# Designing a minibinder against bleomycin resistance protein

The binder covered a largely hydrophobic surface of bleomycin resistance protein from Pseudomonas, formed by several beta strands and a neighboring helix and bordered by loops with polar groups. All structures and binding effects described here were computed, and experiments might show something different.

Target sequence: MINLHDIRYVRLGTANLEDARRYATEILGLEVAREANGAIYFRSDSRDHTLCYYEGDPRETTTAFEVTTAEELEHAAVLLESNEFSVTHGSRNDAEARHVHELIRFQDPSGNNIELVLRPHASGPATSLTRCWYHRLQSYRPTHA

Starting binder, 63 residues in three helices and their loops: MDERVERLERALDDFDGGDLSPQERAAFVVAVLGHRGPLSPRLARARRQAERYIRRIKRQILN

Backbone model:
């Protein structure tokens, strides 16, 4: 059984990055966190990003879930392969673009693109273990599955 | 009045109208899930629907 904690981000293809930028910022009120390599990364809080639009097929949608440890990520890969999912490990460039330590990707039975990501190093004021733990208890209690 | 809540309410009107592509729906979902302040009753309902959708995806992966 795979233990998925939080949705980390969504990645969306678009035929028109400027339309996507306007939608994300003007309609949804997100902030641009960074732009690189044909992609724009958006955030709604202190996390690195929660949304990425990239130039590509506008039907492509990827949802990323976070796992806590490298052991959990490897267990997830093994479990998924044993259930006949085709699992691909992300490259170093993939991980760097997403600001995660490592990732795997696959499609769920409905054809949704899924990434499981290993959280990055602590890299800012929001990552104190004590503060992060309290924040999770306050923010995620009803939604922690 | 919170301008961000008002923007999300307008986006919810488009979402309810069925005019949003699957990608626009996904973007709206993460914007709502990422909001840290109080939400209107209508947006709080939308947040719960978004959480149910995410749980459905997780269930498909786990089974």
């Amino acid at each position: 059984m795979i233990n998925l904690h939080d949705i980390r981000y969504v990645r969306l293809g678009t035929a028109n990055l400027e339309d996507a930028r306007r939608y994300a910022t003007e309609i949804l009120g997100l902030e641009v966190a960074r732009e690189a390599n044909g992609a724009i990364y958006f955030r709604s809080d202190s996390r690195d990003h929660t949304l990425c639009y990239y130039e590509g097929d506008p039907r492509e949608t990827t949802t990323a879930f976070e796992v806590t440890t490298a052991e959990e990520l490897e267990h997830a890969a093994v479990l998924l392969e044993s259930n006949e999912f085709s699992v691909t490990h992300g490259s170093r460039n993939d991980a760097e673009a997403r600001h995660v330590h490592e990732l795997i990707r696959f499609q769920d039975p409905s054809g949704n693109n899924i990434e499981l990501v290993l959280r990055p190093h602590a890299s800012g004021p929001a990552t104190s273990l004590t503060r992060c733990w309290y924040h999770r208890l306050q923010s995620y209690r009803p939604t922690h599955a | 009045m919170d301008e961000r809540v008002e923007r999300l309410e307008r986006a919810l009107d488009d979402f309810d109208g069925g005019d949003l592509s699957p990608q626009e729906r996904a973007a709206f979902v993460v914007a709502v899930l990422g909001h840290r302040g109080p939400l209107s009753p209508r947006l709080a309902r939308a947040r719960r629907q978004a959480e149910r959708y995410i749980r459905r995806i997780k269930r498909q992966i786990l089974n």

At the start, binder helix 2 laid A27, F28, V30 and A31 against target V10, L28 and L51. Helix 3 gathered I54, I57, K58 and I61 around target F65, while R4 and R7 of helix 1 hydrogen-bonded to the target's backbone. Each mutant was made from, and compared with, the current lead, initially this starting design.

1. A27D+G34A, both in helix 2, ranked worse than the starting design. Binder A27 had rested on target L51, and G34 had grazed target S44 and D45. The mutant could not be placed reliably, so its contacts were unknown. Burying a charged aspartate against leucine was a plausible cost, although the methyl added at position 34 may also have mattered.

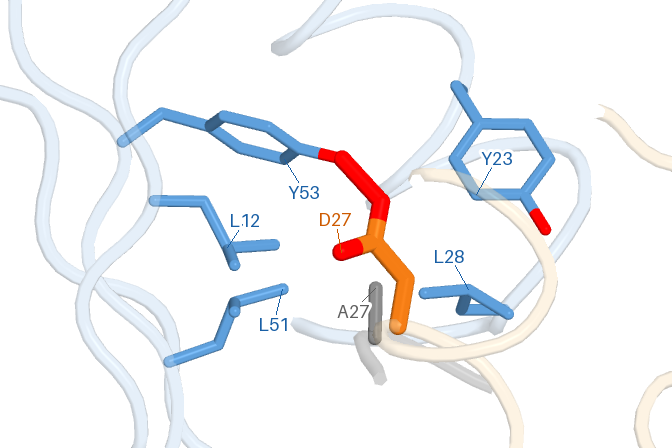
A27D near target Y23, L28 and L51, with the old side chain in gray, the new one in orange and target residues in blue. Here and below, any dashes link polar atoms that lie close in one sampled model; only those that persist from model to model count as bonds in the text.

2. A31K+K58R was predicted to bind worse. In helix 2, A31 had packed against target L28; in helix 3, K58 had touched target L4 and F65 and hydrogen-bonded to the backbone of target L4 and H5. No dependable binding arrangement emerged. A long, charged lysine probably suited alanine's hydrophobic site poorly, but its effect could not be separated from the arginine's.

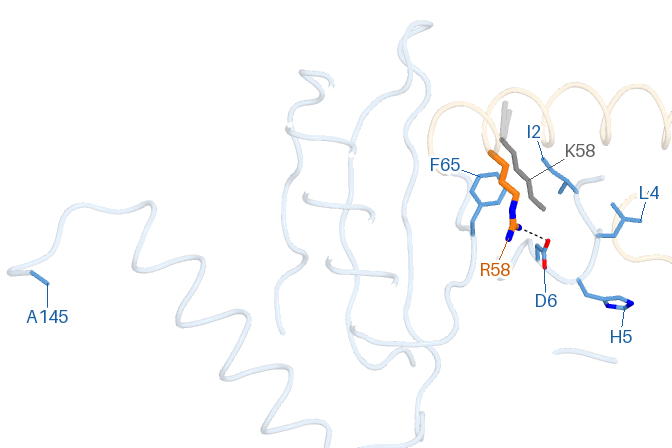
K58R with target L4, H5 and F65.

3. L8D+R36K scored below the current lead. L8 in helix 1 had lightly touched target L28, and loop residue R36 had just reached target D45. The mutant's placement was uncertain, and such faint contacts explained little. R36K kept its charge, so replacing a hydrophobic leucine with aspartate seemed the more disruptive change.

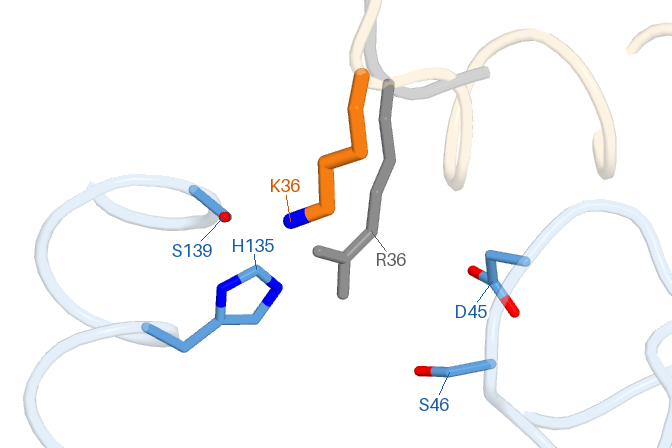
R36K near target D45 and S46, with the mutant laid onto the earlier design's pose.

4. K58F+I61F, both in helix 3, left predicted binding about the same and was not kept. F58 gave up lysine's hydrogen bonds and packed against target I2, F65 and W133. F61 retained target F106 but exchanged target F65 and I114 for L80, F85 and W133. The binder shifted, taking its I57 off target F65 and its L62 off target I2, so the new aromatic packing may only have offset the losses.

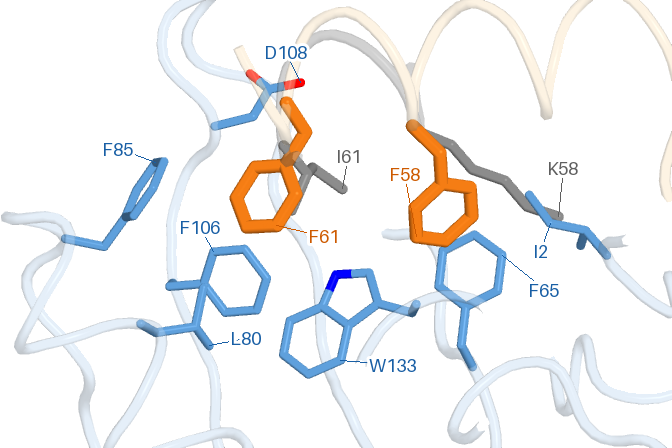
K58F+I61F among target I2, F65, F85, F106 and W133.

5. A11I+G34N ranked level with the current lead, which stayed in place. In helix 1, I11 turned a glancing contact with target I27 into packing. N34 lay against target T50 and hydrogen-bonded through its backbone to target R47. Binder R36 and L62 also gained contacts, while V30 lost target L51. Extra contacts alone did not guarantee a better prediction.

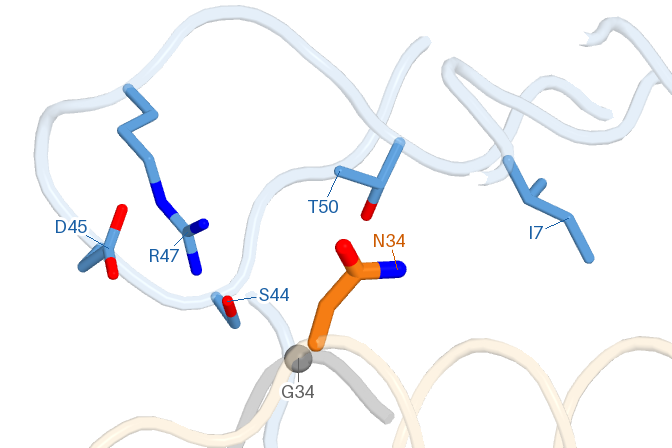
G34N beside target S44, D45, R47 and T50.

6. V30M+I61V was expected to enhance affinity and became the current lead. In helix 2, V30 had touched target V10 and L51, whereas the longer, flexible methionine spread across target I7, Y9, V10 and T50. The smaller V61 kept only target F106. As the binder shifted, the backbone of R36 gained a hydrogen bond to target D45, and Q60 lost its bond to target S110. Broader coverage of the strands may have helped, though neither mutation was tested alone.

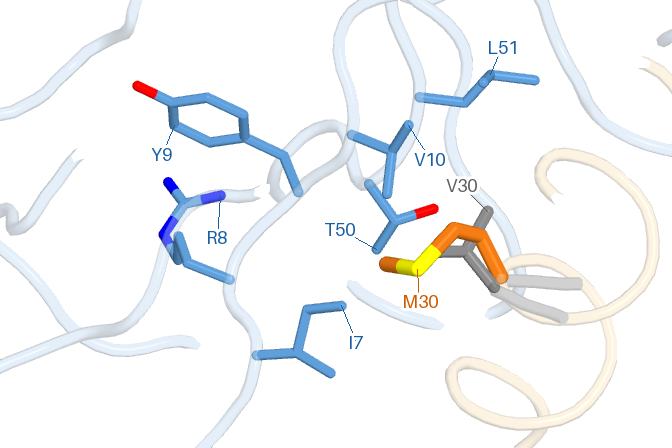
V30M with target I7, Y9, V10, T50 and L51.

7. A26I+I54F scored above the current lead, and both mutations were carried forward. A26 in helix 2 had scarcely reached target V10 and L12; isoleucine packed against both and against target T61. In helix 3, F54 kept the contact with target I7 and traded target F65 for V10 and T63. Together, the larger hydrophobic side chains probably filled space over the strands more completely.

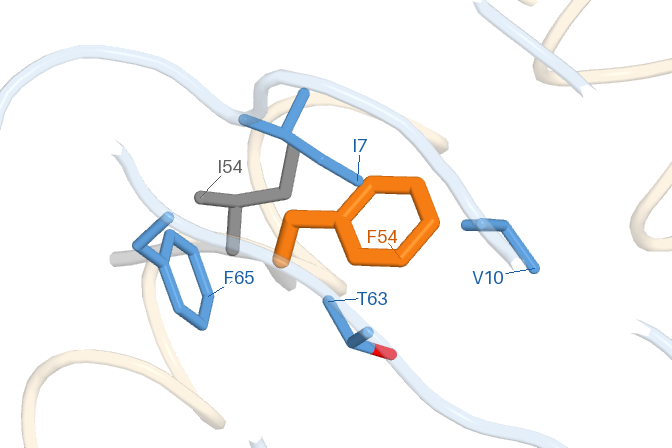
I54F near target I7, V10, T63 and F65.

8. L8H+K58R was predicted to bind far worse. H8 replaced leucine's packing against target L28 with a hydrogen bond to that residue's backbone. R58 still touched target L4 and F65 but lost the bond to the L4 backbone. Binder R4 left target G29 and gained a salt bridge with target E31. A polar contact may have been a poor substitute for leucine packing, consistent with mutant 3, although K58R had also appeared in the lower-ranked mutant 2.

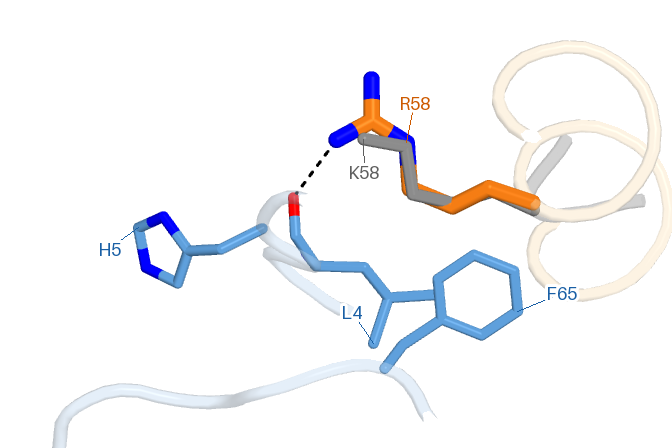
K58R alongside target L4, H5 and F65.

9. R7K+G34F ranked better and took over as the current lead. K7 packed against target E26, whose backbone arginine had hydrogen-bonded. Where glycine had only skirted target S44 and D45, F34 packed against target I7, R8 and T50 and made a backbone hydrogen bond to target S44. The ring plausibly filled vacant space, and replacing glycine may have steadied helix 2, though R7K could have contributed.

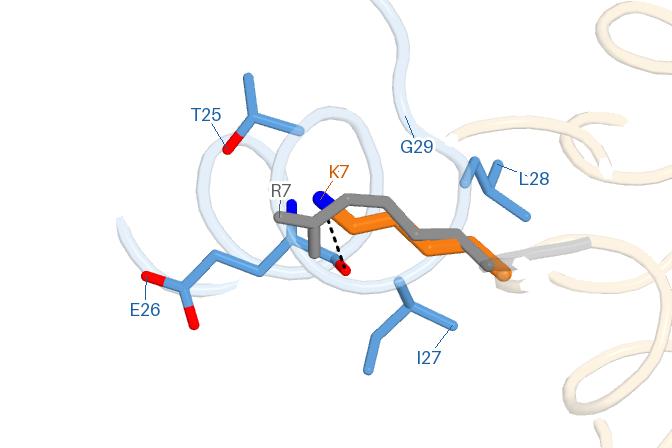
R7K beside target E26, I27 and G29.

10. R4E+E24Q made no clear difference to predicted affinity and was set aside. R4 had bonded to target G29 and S44 and formed a salt bridge with target D45; glutamate instead put a like charge near that aspartate. Binder K7 also lost target E26, while Q24 in helix 2 preserved the packing and backbone hydrogen bond with target Y23. The contacts did not explain why this cost so little.

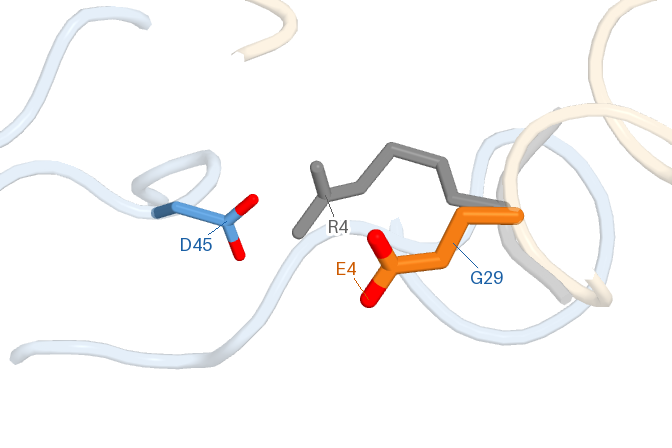
R4E near target G29 and D45, with the old binder laid onto the new pose.

11. A31F+L33I, both in helix 2, scored far below the current lead. A31 had fitted against target L28 and L30, but phenylalanine kept only L30. Position 33 remained marginal, brushing target I7 instead of L4. Although binder I26 gained target L12, L8 lost target L28, and R4 lost its salt bridge and its packing against target G29. The bulky ring may have pushed helix 1 away, and the branched isoleucine may have disturbed helix 2.

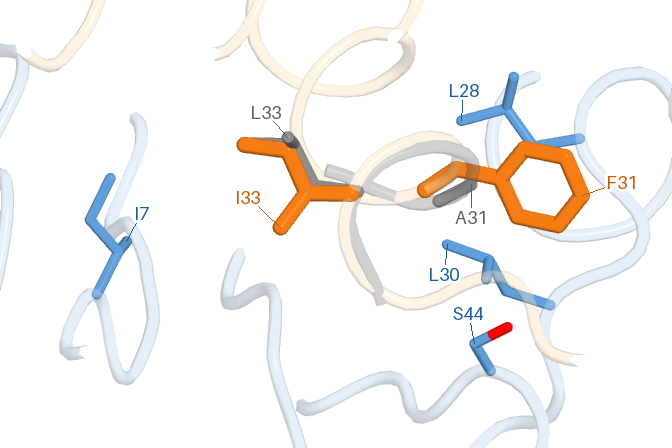
A31F+L33I with target I7, L28 and L30, the old binder laid onto the new pose.

12. K7L+F34Y was expected to reduce affinity. L7 made only faint contact with target E26, where lysine had packed. Y34 kept target T50 and the backbone bond to target S44, but exchanged packing against target I7 and R8 for a hydrogen bond to the I7 backbone. A hydroxyl must shed water to enter an interface, and the new bond may not have repaid that cost; the loss at position 7 was another possible cause.

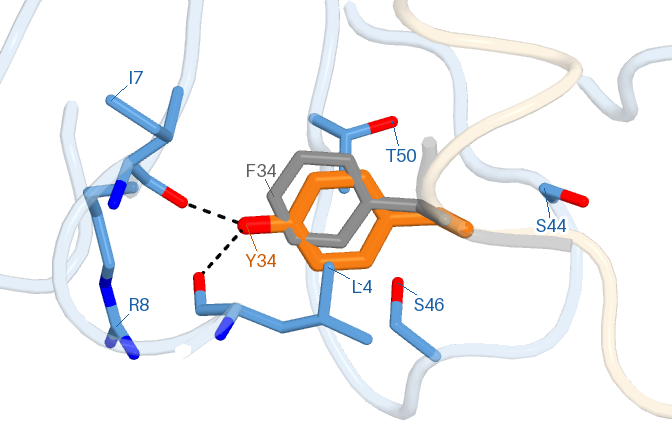
F34Y among target I7, R8, S44 and T50.

13. D14L+E51R was predicted to bind better and became the current lead. In helix 1, D14 had made no steady contact, and leucine only grazed target I27. In helix 3, E51 had packed against target I2 and L4, whereas arginine found no lasting partner. Binder loop residue L20 gained packing against target Y23. These contacts did not clearly explain the gain, which may have involved charge or packing within the binder.

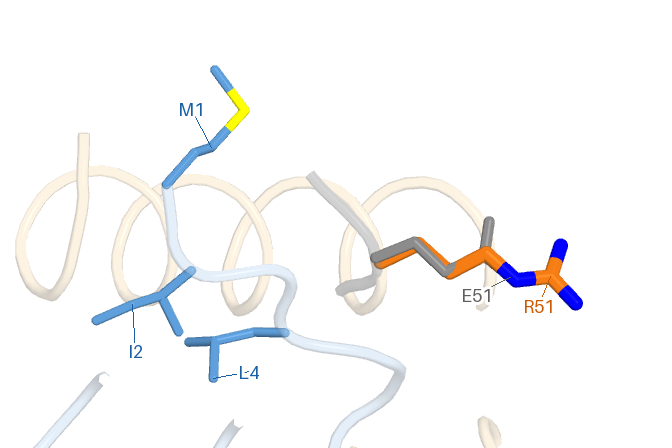
E51R with target M1, I2 and L4.

14. R4Q+K58A scored about the same as the current lead and was not adopted. Q4 hydrogen-bonded to the backbone of target L28 and G29 but lost target S44 and D45, and binder F34 lost its backbone bond to target S44. A58 still packed against target L4 and F65, without lysine's bond to target H5. Neither long, basic side chain appeared essential.

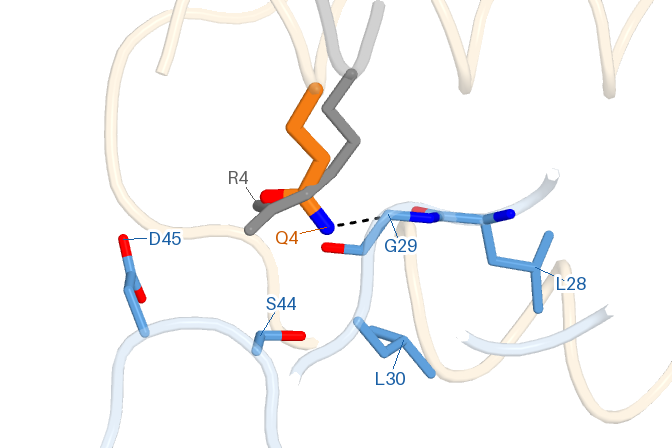
R4Q near target L28, G29, S44 and D45.

15. With Q23N+M30A, both in helix 2, the ranking hardly moved and the current lead stood. N23 kept target L12 and the bond to the P58 backbone, lost target E60, and added hydrogen bonds to target G13 and Y53. A30 touched only target V10, while binder F34 picked up target R8 and Y9, and R4 lost its salt bridge. New contacts from N23 and F34 may have compensated for the missing methionine.

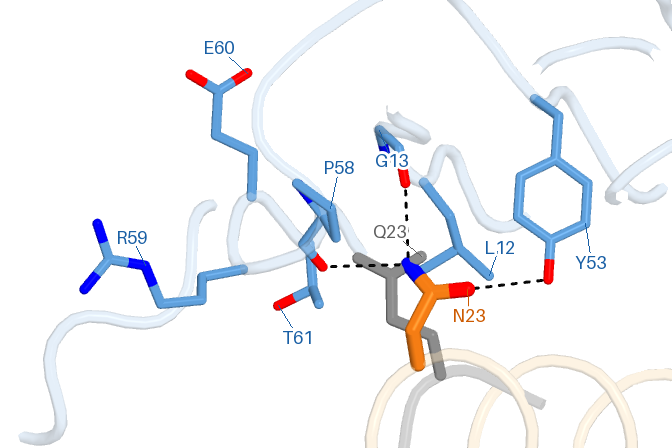
Q23N among target L12, G13, Y53, P58 and E60.

16. R4Q+L33A ranked worse. Q4 made the same contacts as in mutant 14, and A33 lost leucine's slight touch on target I7. Binder F34 again lost its bond to target S44, and this time R36 also came off target D45. Because R4Q had been tolerated alongside K58A, L33A was the likelier cause. Leucine may have supported the binder's own fold despite hardly meeting the target.

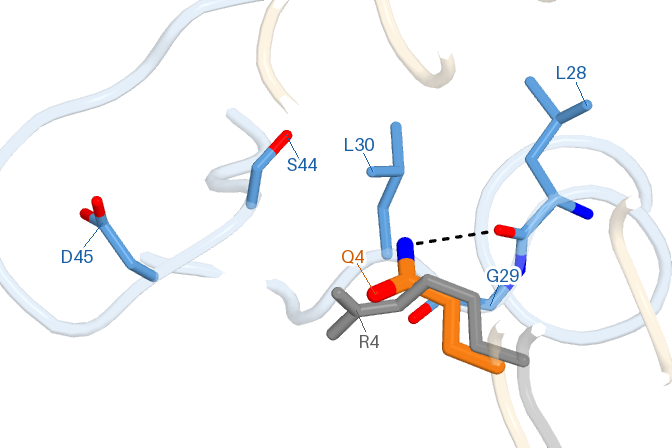
R4Q with target L28, G29, L30, S44 and D45.

17. K58A+Q60R, both in helix 3, left expected affinity essentially unchanged and was not carried forward. A58 again kept its packing against target L4 and F65 and lost the bond to target H5. R60 hydrogen-bonded to target S110, as glutamine did in the current lead. Together with mutant 14, this suggested that lysine's hydrogen bond contributed little.

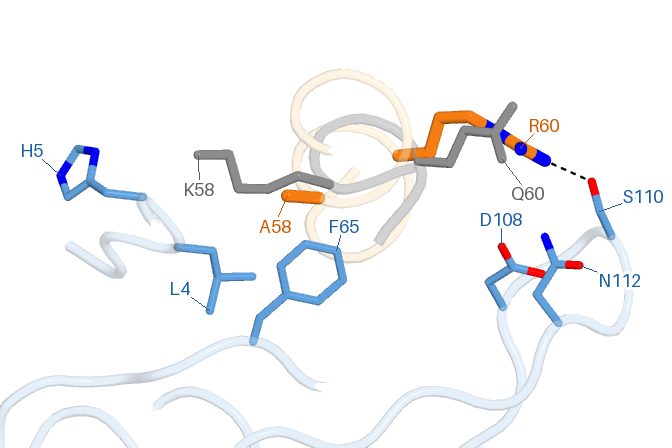
K58A+Q60R near target L4, H5, F65 and S110.

The best design was mutant 13, which carried R7K+D14L+A26I+V30M+G34F+E51R+I54F+I61V. It ranked far better than the start, and its interface was predicted with confidence.

Final binder sequence: MDERVEKLERALDLFDGGDLSPQERIAFVMAVLFHRGPLSPRLARARRQARRYFRRIKRQVLN

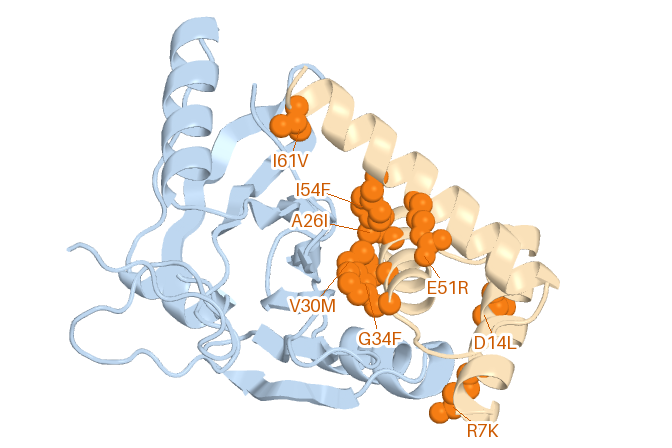
The whole final complex, with the target in pale blue, the binder in pale orange and side chains that differ from the start as orange spheres.

The predictions favored broad hydrophobic coverage of the target's strands. Binder I26, M30, F34 and F54 covered target I7, Y9, V10, T50, T61 and T63, while I57, V61 and L62 extended the packing to target F65, F106, I114 and L4. Because mutations came in pairs, individual credit remained an inference, and M30 could give way to alanine when paired with Q23N. Around this center, binder Q23, E24, R36 and Q60 supplied hydrogen bonds through side chain or backbone. Binder positions 4 and 58 tolerated loss of their positive charge, although both mutants containing K58R ranked lower.

The predictions also favored small alanines at binder positions 27 and 31, facing target L51, L28 and L30, and leucines at positions 8 and 33. The changes to avoid, on this evidence, were charge at 27, charge or bulk at 31, polar residues at 8 and replacement of L33. Lysine at 7 with phenylalanine at 34 was preferred to leucine with tyrosine, one of several signs that this surface favored well-fitted nonpolar packing over an added hydrogen bond.